The target is a MarR family winged helix-turn-helix transcriptional regulator from Arthrobacter.

Target sequence: MTTNALQESRTPGTAPGDLGWALGTLAGCYQSRTEAALAGTPGGLRGFQVLSAVVRLDLPNQQALGAHLGIDRTVLTYLIDALAEAGEVMRVPDPADRRARKVVATSAGLERLESSERSVAAEEEALLSTLDPAEAREFRSLLHRLASRAHQPGRSVSDGPDAP

Starting nanobody, numbered sequentially along the chain: QVQLVESGGGLVQAGGSLRLSCAASGIHVSYVDMAWYRQDPGKQRALVARIHSKGGINYDDSVKGRFTISRDNAKNTVHLQMNSLKPEDTAVYYCNALIWMLGFSYWGQGTQVTVSS

Modelled complex:
Amino acid sequence: MTTNALQESRTPGTAPGDLGWALGTLAGCYQSRTEAALAGTPGGLRGFQVLSAVVRLDLPNQQALGAHLGIDRTVLTYLIDALAEAGEVMRVPDPADRRARKVVATSAGLERLESSERSVAAEEEALLSTLDPAEAREFRSLLHRLASRAHQPGRSVSDGPDAP
Amino acid sequence: QVQLVESGGGLVQAGGSLRLSCAASGIHVSYVDMAWYRQDPGKQRALVARIHSKGGINYDDSVKGRFTISRDNAKNTVHLQMNSLKPEDTAVYYCNALIWMLGFSYWGQGTQVTVSS
Repeated sequence: MTTNALQESRTPGTAPGDLGWALGTLAGCYQSRTEAALAGTPGGLRGFQVLSAVVRLDLPNQQALGAHLGIDRTVLTYLIDALAEAGEVMRVPDPADRRARKVVATSAGLERLESSERSVAAEEEALLSTLDPAEAREFRSLLHRLASRAHQPGRSVSDGPDAP
Repeated sequence: QVQLVESGGGLVQAGGSLRLSCAASGIHVSYVDMAWYRQDPGKQRALVARIHSKGGINYDDSVKGRFTISRDNAKNTVHLQMNSLKPEDTAVYYCNALIWMLGFSYWGQGTQVTVSS
């Protein structure tokens, strides 16, 4: 197909499909950068998501955690094991059911989460570095407004943007 | 299961005050961005006030100086103190929690605020 020559003569971003290409490109780059930034984290991006949920949520057991994150039981067990081996989480008995385990973060886990979030924030800054600071702030603001409108208001619980 | 439960709404005369509360379970309010939104009939929800996990606070211009958002970490609650209420403040008010980086957003069922002239 010979569309490259015609598109090269057009003003960028104005043809049908240009927005879709731009959004897809940025999303792919964002994912690649954040995965690389989290490669040293136990379990990588998925481990980071588990650790973030363990710290920020107060779910009653491992099954509830897996259901909330959309992570199947076998994968979740692996991720929790990796985090526990690194000393970042631990399993504690559920007072209501002694065979059930609740996952809690350690002080090392809190420190890991903070460090990982700083790394992701740095990659976000780098991704937007072609823009000057005022442009980057405006872009984030506009993107947030669009994303917030696209979100389904009124739900008691949301699965998040990356949930299956 | 994450649950946000709003309370404190009701009917009040213009110039009056209300204090909205959002009781959270399944989530730690100290570690997430918490916000109050309002919804007018037939419209999208609009931000009223937000308190960030790191402490920053943002208000919509229409409520600055009249409304105050605050967080009580010990009770795992967030509040919206609404002073000098106007009929234009009539709406359903929703509590919202956002987990940075996961993109998870949680909403309560809402509480009605009605300001009579």

Every structure and outcome described here is a computational prediction, and none comes from an experiment.

## Step 1: H28R/L98F

H28R/L98F is predicted to be highly favorable for binding. In CDR1, the binder's H28 lies against target R56 and D58, where a helix gives way to a loop, and forms a backbone-to-backbone hydrogen bond with R56. Arginine keeps these contacts, adds a salt bridge to D58 and hydrogen bonds to the backbone of target V54, V55 and L57, though it also approaches the target's positive K102.

In CDR3, L98 has no lasting contact, whereas the larger F98 reaches target H144. The binder also repositions. Either change could account for the gain, and both enter the incumbent, the best design so far.

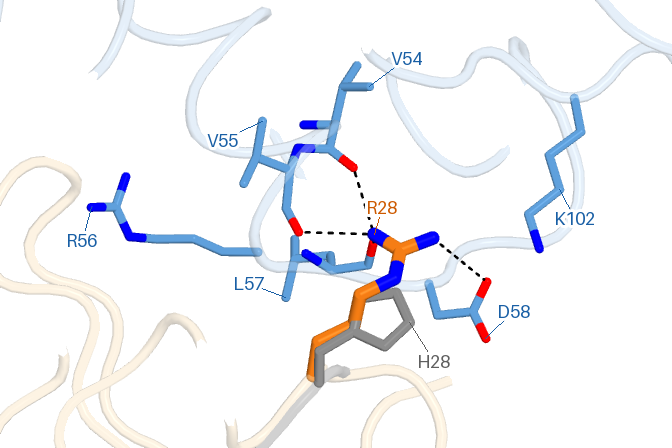
H28R beside target V54, V55, R56, L57, D58 and K102, with the old side chain in gray, the new one in orange and target residues in blue. These views use one predicted model apiece and draw its polar contacts as dashes; some don't hold up in repeat predictions, and the text doesn't count them.

## Step 2: S105N

As a variant of the incumbent, S105N is predicted to bind about equally well. Serine and asparagine at this CDR3 position both just graze target H151, so one small polar side chain seems to serve as well as the other. S105 stays.

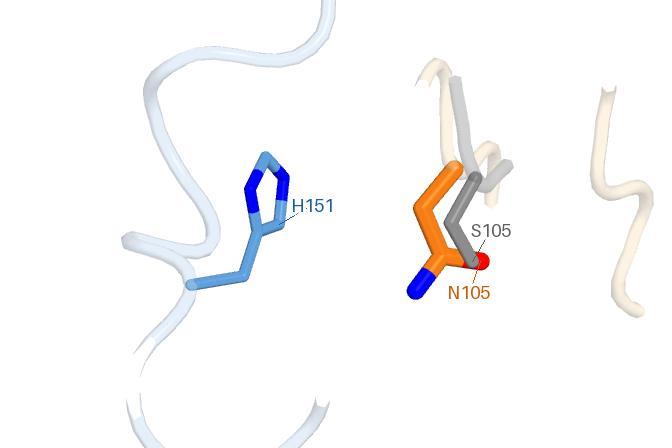
S105N with target H151.

## Step 3: V32F/Y106T

The modelled outcome of V32F/Y106T is a greatly destabilized complex. The incumbent's V32, in CDR1, rests against target R56, while Y106, in CDR3, leans on target H68 and hydrogen bonds to it. Phenylalanine may crowd the first site, and threonine may be too short for the second. The variant cannot be placed reliably on the target, so these remain guesses, and it is set aside.

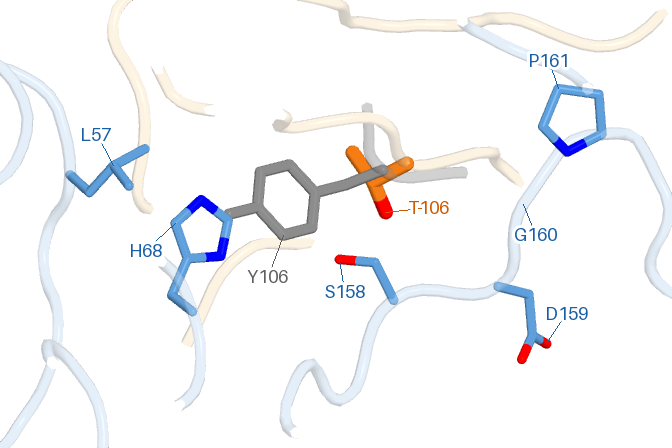
Y106T with target L57, H68 and S158 to P161.

## Step 4: Y31F/L102D

Y31F/L102D is computed to be very unfavorable for binding. In CDR1, F31 preserves the tyrosine's contacts with target V55 and R56, including the backbone hydrogen bond, and also reaches target L110. In CDR3, L102 sits against Q49, S52 and A53 of a target helix, but aspartate only brushes S52. The binder's F104 and Y106 also lose their packing against target L69 and H68, respectively. Putting a charge in place of leucine is the likelier cause, though the pair does not prove it. Neither change is kept.

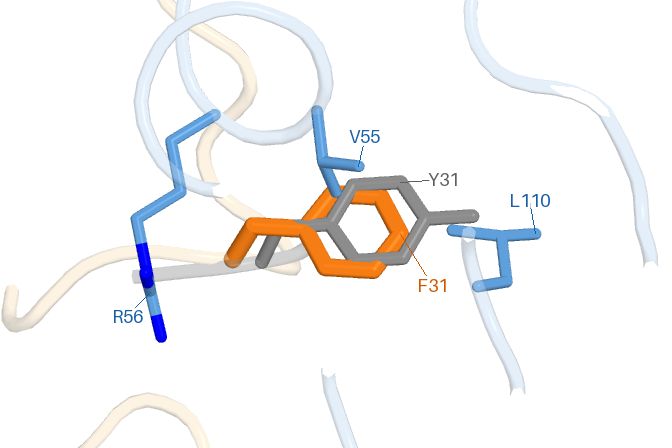
Y31F with target V55, R56 and L110.

## Step 5: Y31A/Y106R

Y31A/Y106R is expected to be a far weaker binder than the incumbent. Alanine removes the ring that covers target V55 and R56, and arginine replaces the ring beside target H68 with a flexible, charged chain. No trustworthy binding arrangement emerges to show which matters more. The incumbent keeps both tyrosines.

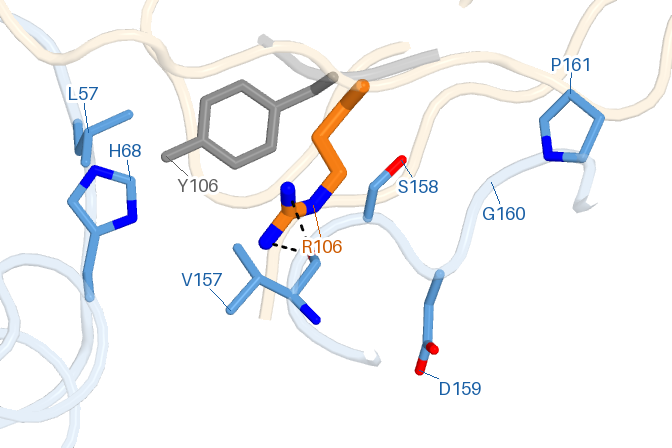
Y106R with target L57, H68 and V157 to P161.

## Step 6: W100G

W100G is predicted to stabilize the complex. The tryptophan in CDR3 only skims target E117 and E124, and glycine makes no persistent contact, so new contacts at this position do not explain the gain. The binder does settle differently, and losing a bulky, little-used side chain may let the loop fit better. G100 joins the incumbent.

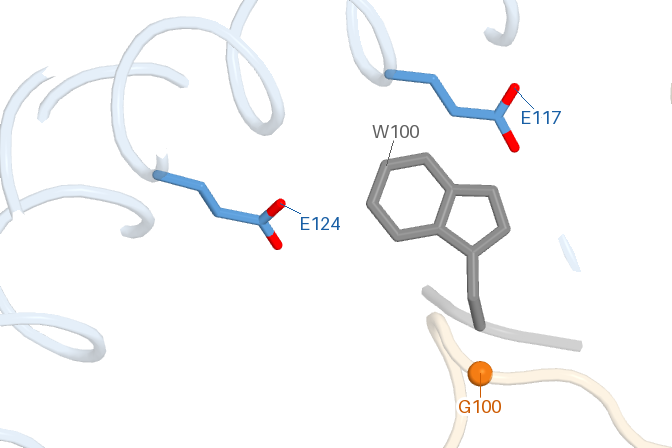
W100G with target E117 and E124.

## Step 7: Y106A

Y106A is strongly unfavorable for predicted binding. The incumbent's tyrosine lies against target L57 and H68 and hydrogen bonds to the histidine, while alanine reaches neither. The binder moves, its M101 leaves target V120, and its F104 leaves target L69. This single change suggests that Y106 braces CDR3 as a whole, which also fits the poor results of the pairs containing threonine or arginine here. Y106 stays.

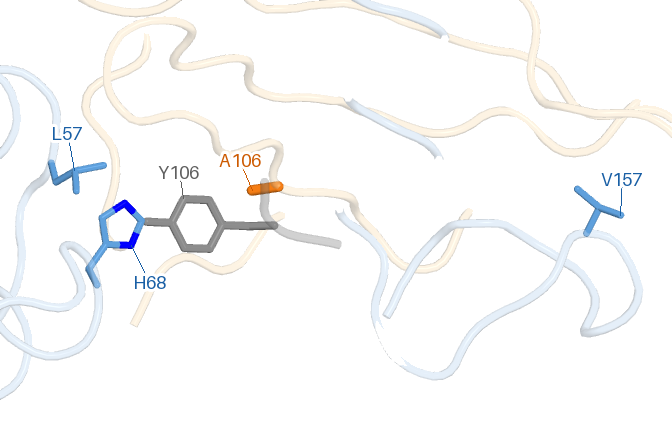
Y106A with target L57, H68 and V157.

## Step 8: S30R/M101E

As a variant of the incumbent, S30R/M101E is a stronger binder in the prediction. Neither serine nor arginine at CDR1 position 30 holds a contact with the target. In CDR3, M101 touches target F48, E117 and V120. Glutamate keeps F48, lies against S52 and hydrogen bonds to it, and forms a salt bridge with R56, at the price of sitting near the negative E117.

The binder adjusts its position, bringing its R28 against target L57. The new polar bonds make E101 the more plausible source of the gain, but it is not tested alone. Both changes are carried forward.

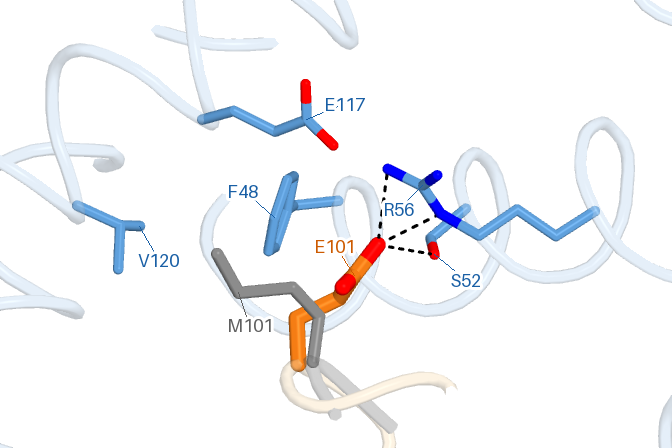
M101E with target F48, S52, R56, E117 and V120.

## Step 9: G56T/S105N

G56T/S105N leaves the modelled stability of the complex about the same. The binder's position 56, in CDR2, stays clear of the target with either residue. N105 sits more closely against target H151 than serine does, the binder's R50 gains a hydrogen bond to target H144, and its F104 meets target P161. These extra contacts bring no evident benefit, and the incumbent stands.

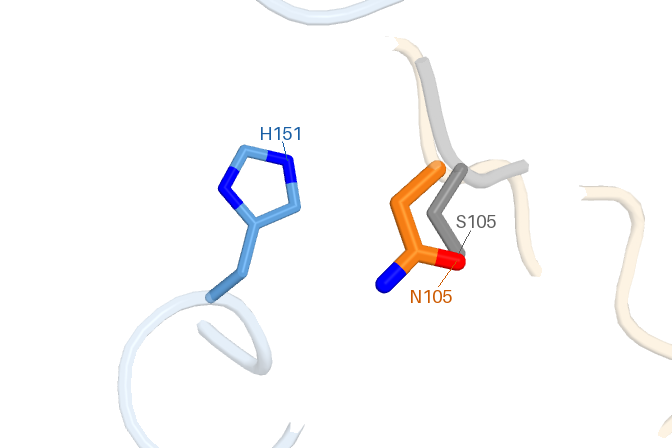
S105N with target H151.

## Step 10: L102Q

L102Q is predicted to be highly unfavorable for binding. The binder's leucine nestles among target Q49, S52, A53 and L69. Glutamine trades all that packing for a hydrogen bond to the Q49 backbone. The binder's Y106 also loses target L57, although its framework Y94 picks up target P161. Together with the earlier aspartate, this suggests a site that needs a nonpolar side chain, where a hydrogen bond is poor compensation. L102 stays.

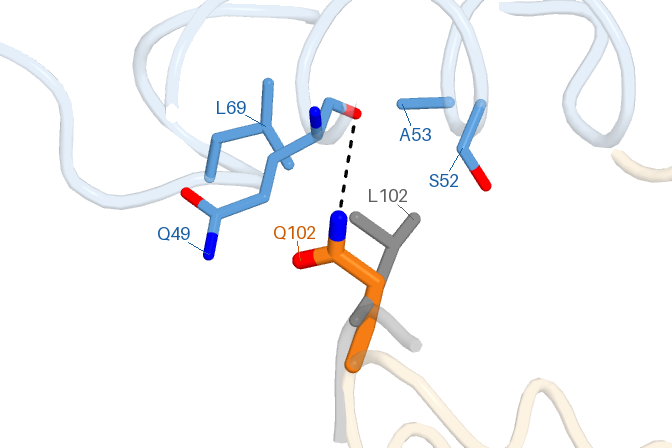
L102Q with target Q49, S52, A53 and L69.

## Step 11: S105N

On the current incumbent, S105N is expected to give an equally effective binder. Serine grazes target H151, and this time asparagine has no stable contact at all. Since that contact comes and goes without altering the outcome, it probably contributes little. The change is not adopted.

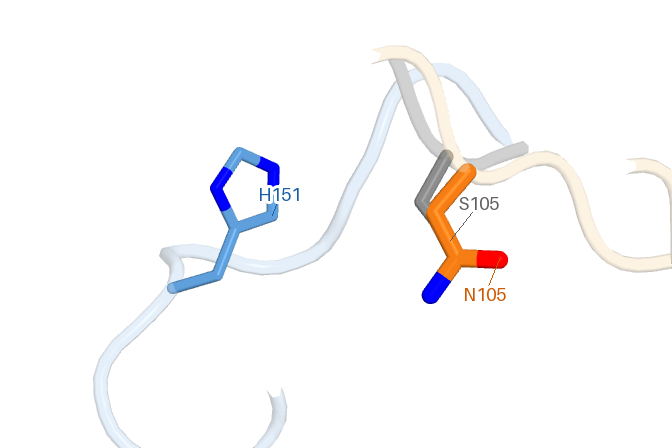
S105N with target H151.

## Step 12: R50E/I99P

The computed outcome of R50E/I99P is a much less stable complex. In CDR2, glutamate loses the faint contact of R50 with target H144. In CDR3, I99 rests against target R56 and L57, but proline keeps only L57. The binder shifts, its E101 parts from target S52 and its R28 stops packing against L57, while F104 gains target H151. Proline restricts the backbone and may distort CDR3, though the charge reversal could also contribute. Both changes are dropped.

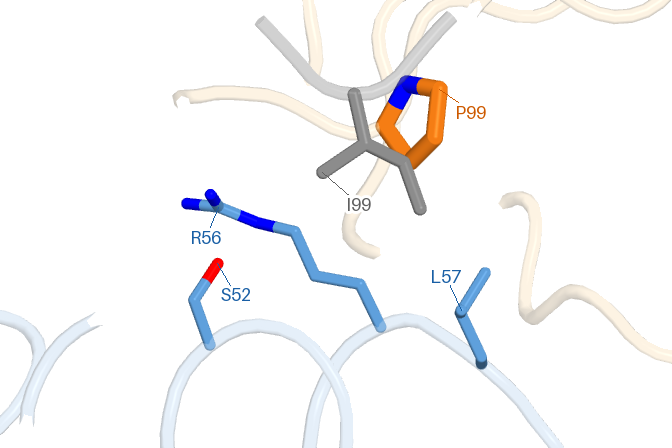
I99P with target S52, R56 and L57.

## Step 13: R28Y/E101P

R28Y/E101P is unfavorable for binding in the model. The binder's Y28 still lies along target R56, L57 and D58 and keeps the backbone bond to R56, but loses the salt bridge and the other hydrogen bonds. P101 retains only target F48, giving up S52 and the salt bridge to R56. Polar bonds vanish from both loops, so the cost cannot be assigned to either. The incumbent is retained.

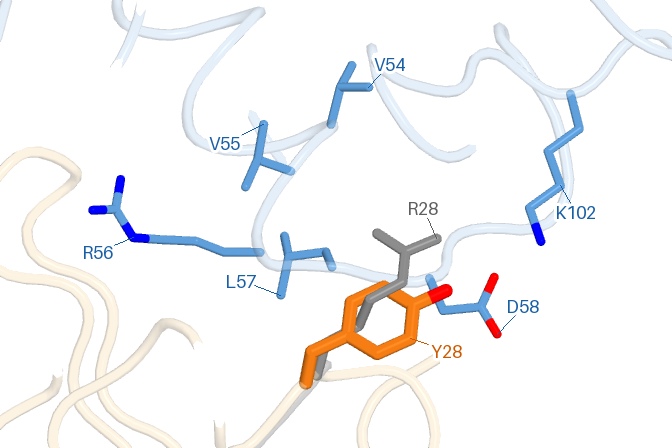
R28Y with target V54, V55, R56, L57, D58 and K102.

## Step 14: R28K/Y31D

R28K/Y31D is predicted to bind more weakly than the incumbent. Lysine keeps the positive charge and hydrogen bonds to the backbone of target V55 and R56, yet forms no salt bridge with D58. D31 holds on to target R56 but loses the tyrosine's contacts with V55 and L110, and the binder moves. A short, charged side chain plausibly suits those nonpolar residues poorly, though its effect is not isolated. Neither change is kept.

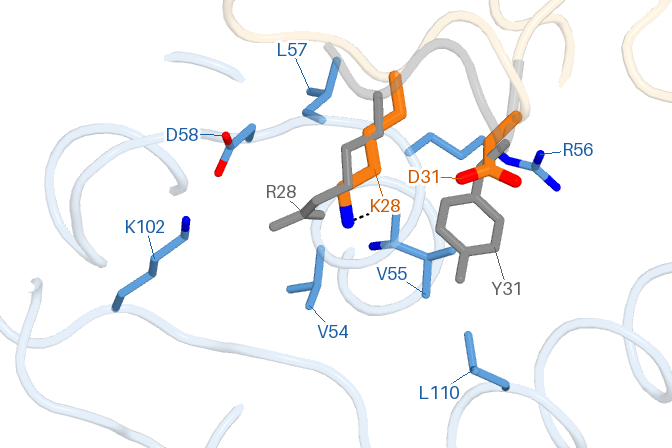
R28K/Y31D with target V54 to D58, K102 and L110.

## Step 15: H52T/S105N

H52T/S105N leaves the predicted complex about as stable as before. The binder's position 52, in CDR2, does not engage the target as histidine or threonine, and N105 only brushes target H151 and D162. Both positions appear peripheral, and the incumbent is unchanged.

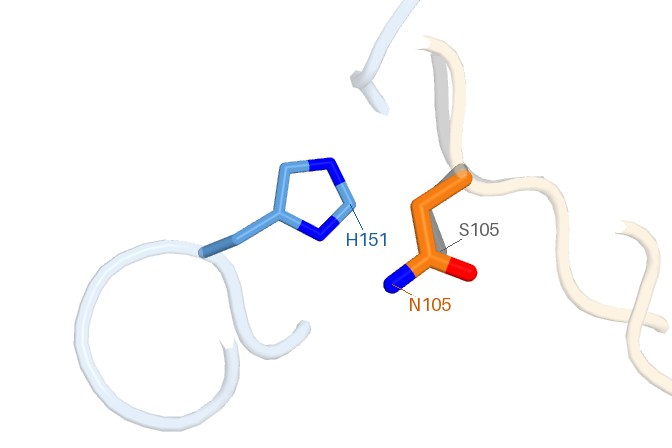
S105N with target H151.

## Step 16: R28H

R28H is computed to be roughly neutral for binding. Restoring the binder's original histidine preserves the backbone bond to target R56 and contact with D58, but gives up the salt bridge and the other hydrogen bonds. It also removes a positive charge near target K102, and the binder's R50 gains a hydrogen bond to target H144, which may offset the losses.

Arginine's extra bonds thus seem dispensable in this background. That hints at a role for F98 in step 1, although the design has changed since then. R28 stays.

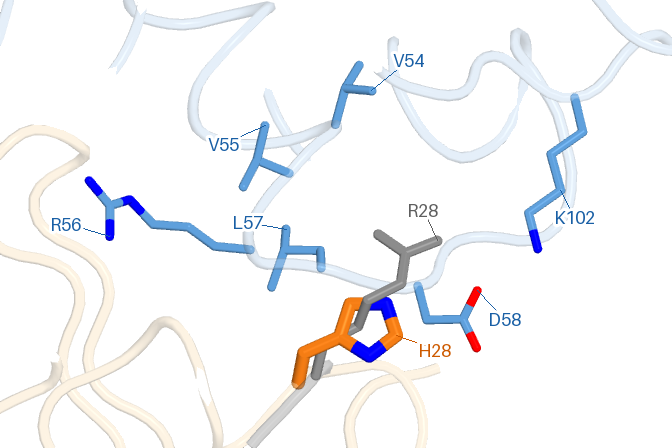
R28H with target V54, V55, R56, L57, D58 and K102.

## Step 17: I27Y/R28L

As a variant of the incumbent, I27Y/R28L is expected to be a much weaker binder. In CDR1, I27 rests against target L57, and tyrosine may be too bulky there. Leucine at position 28 lacks the polar side chain that arginine and histidine offer target D58. The model finds no dependable placement for this variant, leaving the cause uncertain, and it is discarded.

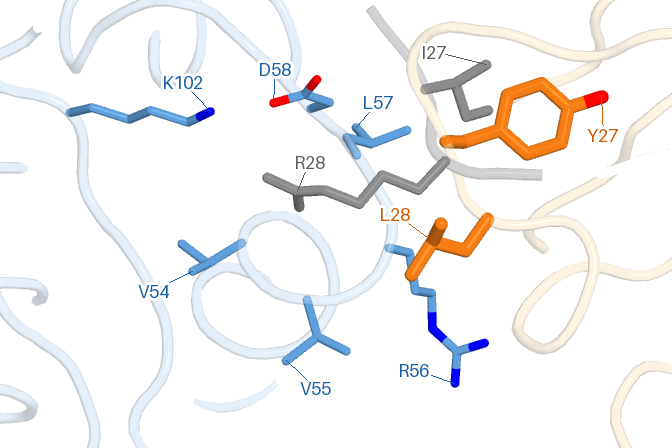
I27Y/R28L with target V54, V55, R56, L57, D58 and K102.

## Step 18: R28L/Y31L

R28L/Y31L is predicted to destabilize the complex. Of arginine's contacts, the binder's L28 keeps only the backbone bond to target R56. L31 maintains the contacts with target V55 and R56 but falls short of L110, and the binder shifts. Thinner coverage by CDR1 probably explains the loss, with either change potentially responsible. The incumbent stands.

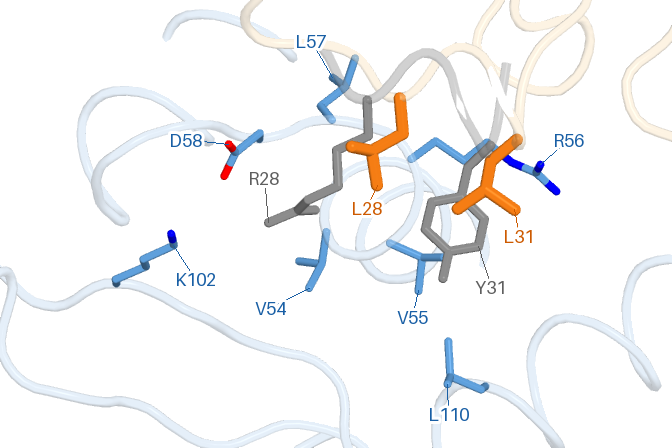
R28L/Y31L with target V54 to D58, K102 and L110.

## The final design and what the target favors

The best design overall carries H28R/S30R/L98F/W100G/M101E. It is predicted to bind far better than the starting nanobody, with a confidently modelled interface.

Final sequence: QVQLVESGGGLVQAGGSLRLSCAASGIRVRYVDMAWYRQDPGKQRALVARIHSKGGINYDDSVKGRFTISRDNAKNTVHLQMNSLKPEDTAVYYCNAFIGELGFSYWGQGTQVTVSS

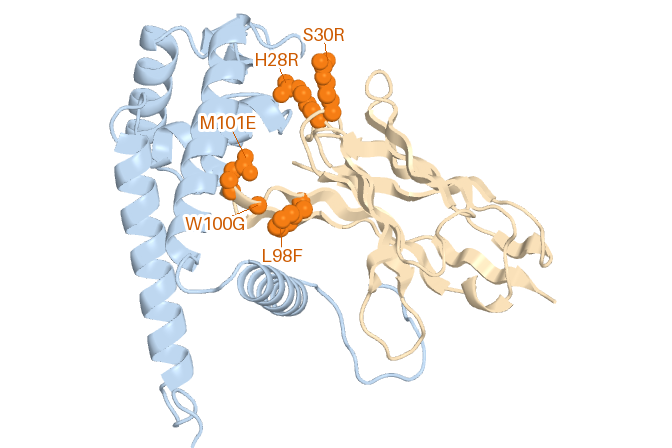
The whole final complex, with the target in pale blue, the binder in pale orange and side chains that differ from the start as orange spheres.

The predictions favor a binder that grips the target from F48 to D58, centered on R56, and extends to H68 and L69. The clearest requirements lie in CDR3: a nonpolar leucine at 102 against target A53 and L69, and a tyrosine at 106 against target L57 and H68. Around them, the favored design has I99 against R56 and L57, F104 against H68 and L69, F98 at H144, and an acidic E101 paired with S52 and R56. At binder position 100, glycine is preferred to tryptophan.

In CDR1, the models favor keeping the backbone bonds from G26 to target D58 and from positions 28 and 31 to target R56. Arginine and histidine serve about equally at 28. A ring at 31 and the modest nonpolar side chains of I27 and V32 look preferable, though these positions are changed only in pairs. Binder positions 52, 56 and 105 tolerate the substitutions tried without benefiting from them.

Above all, the predictions argue against polar residues at binder position 102 and against removing the ring at 106. On the less direct evidence of paired changes, they also discourage proline at 99 or 101, leucine at 28, and bulky aromatics at 27 or 32.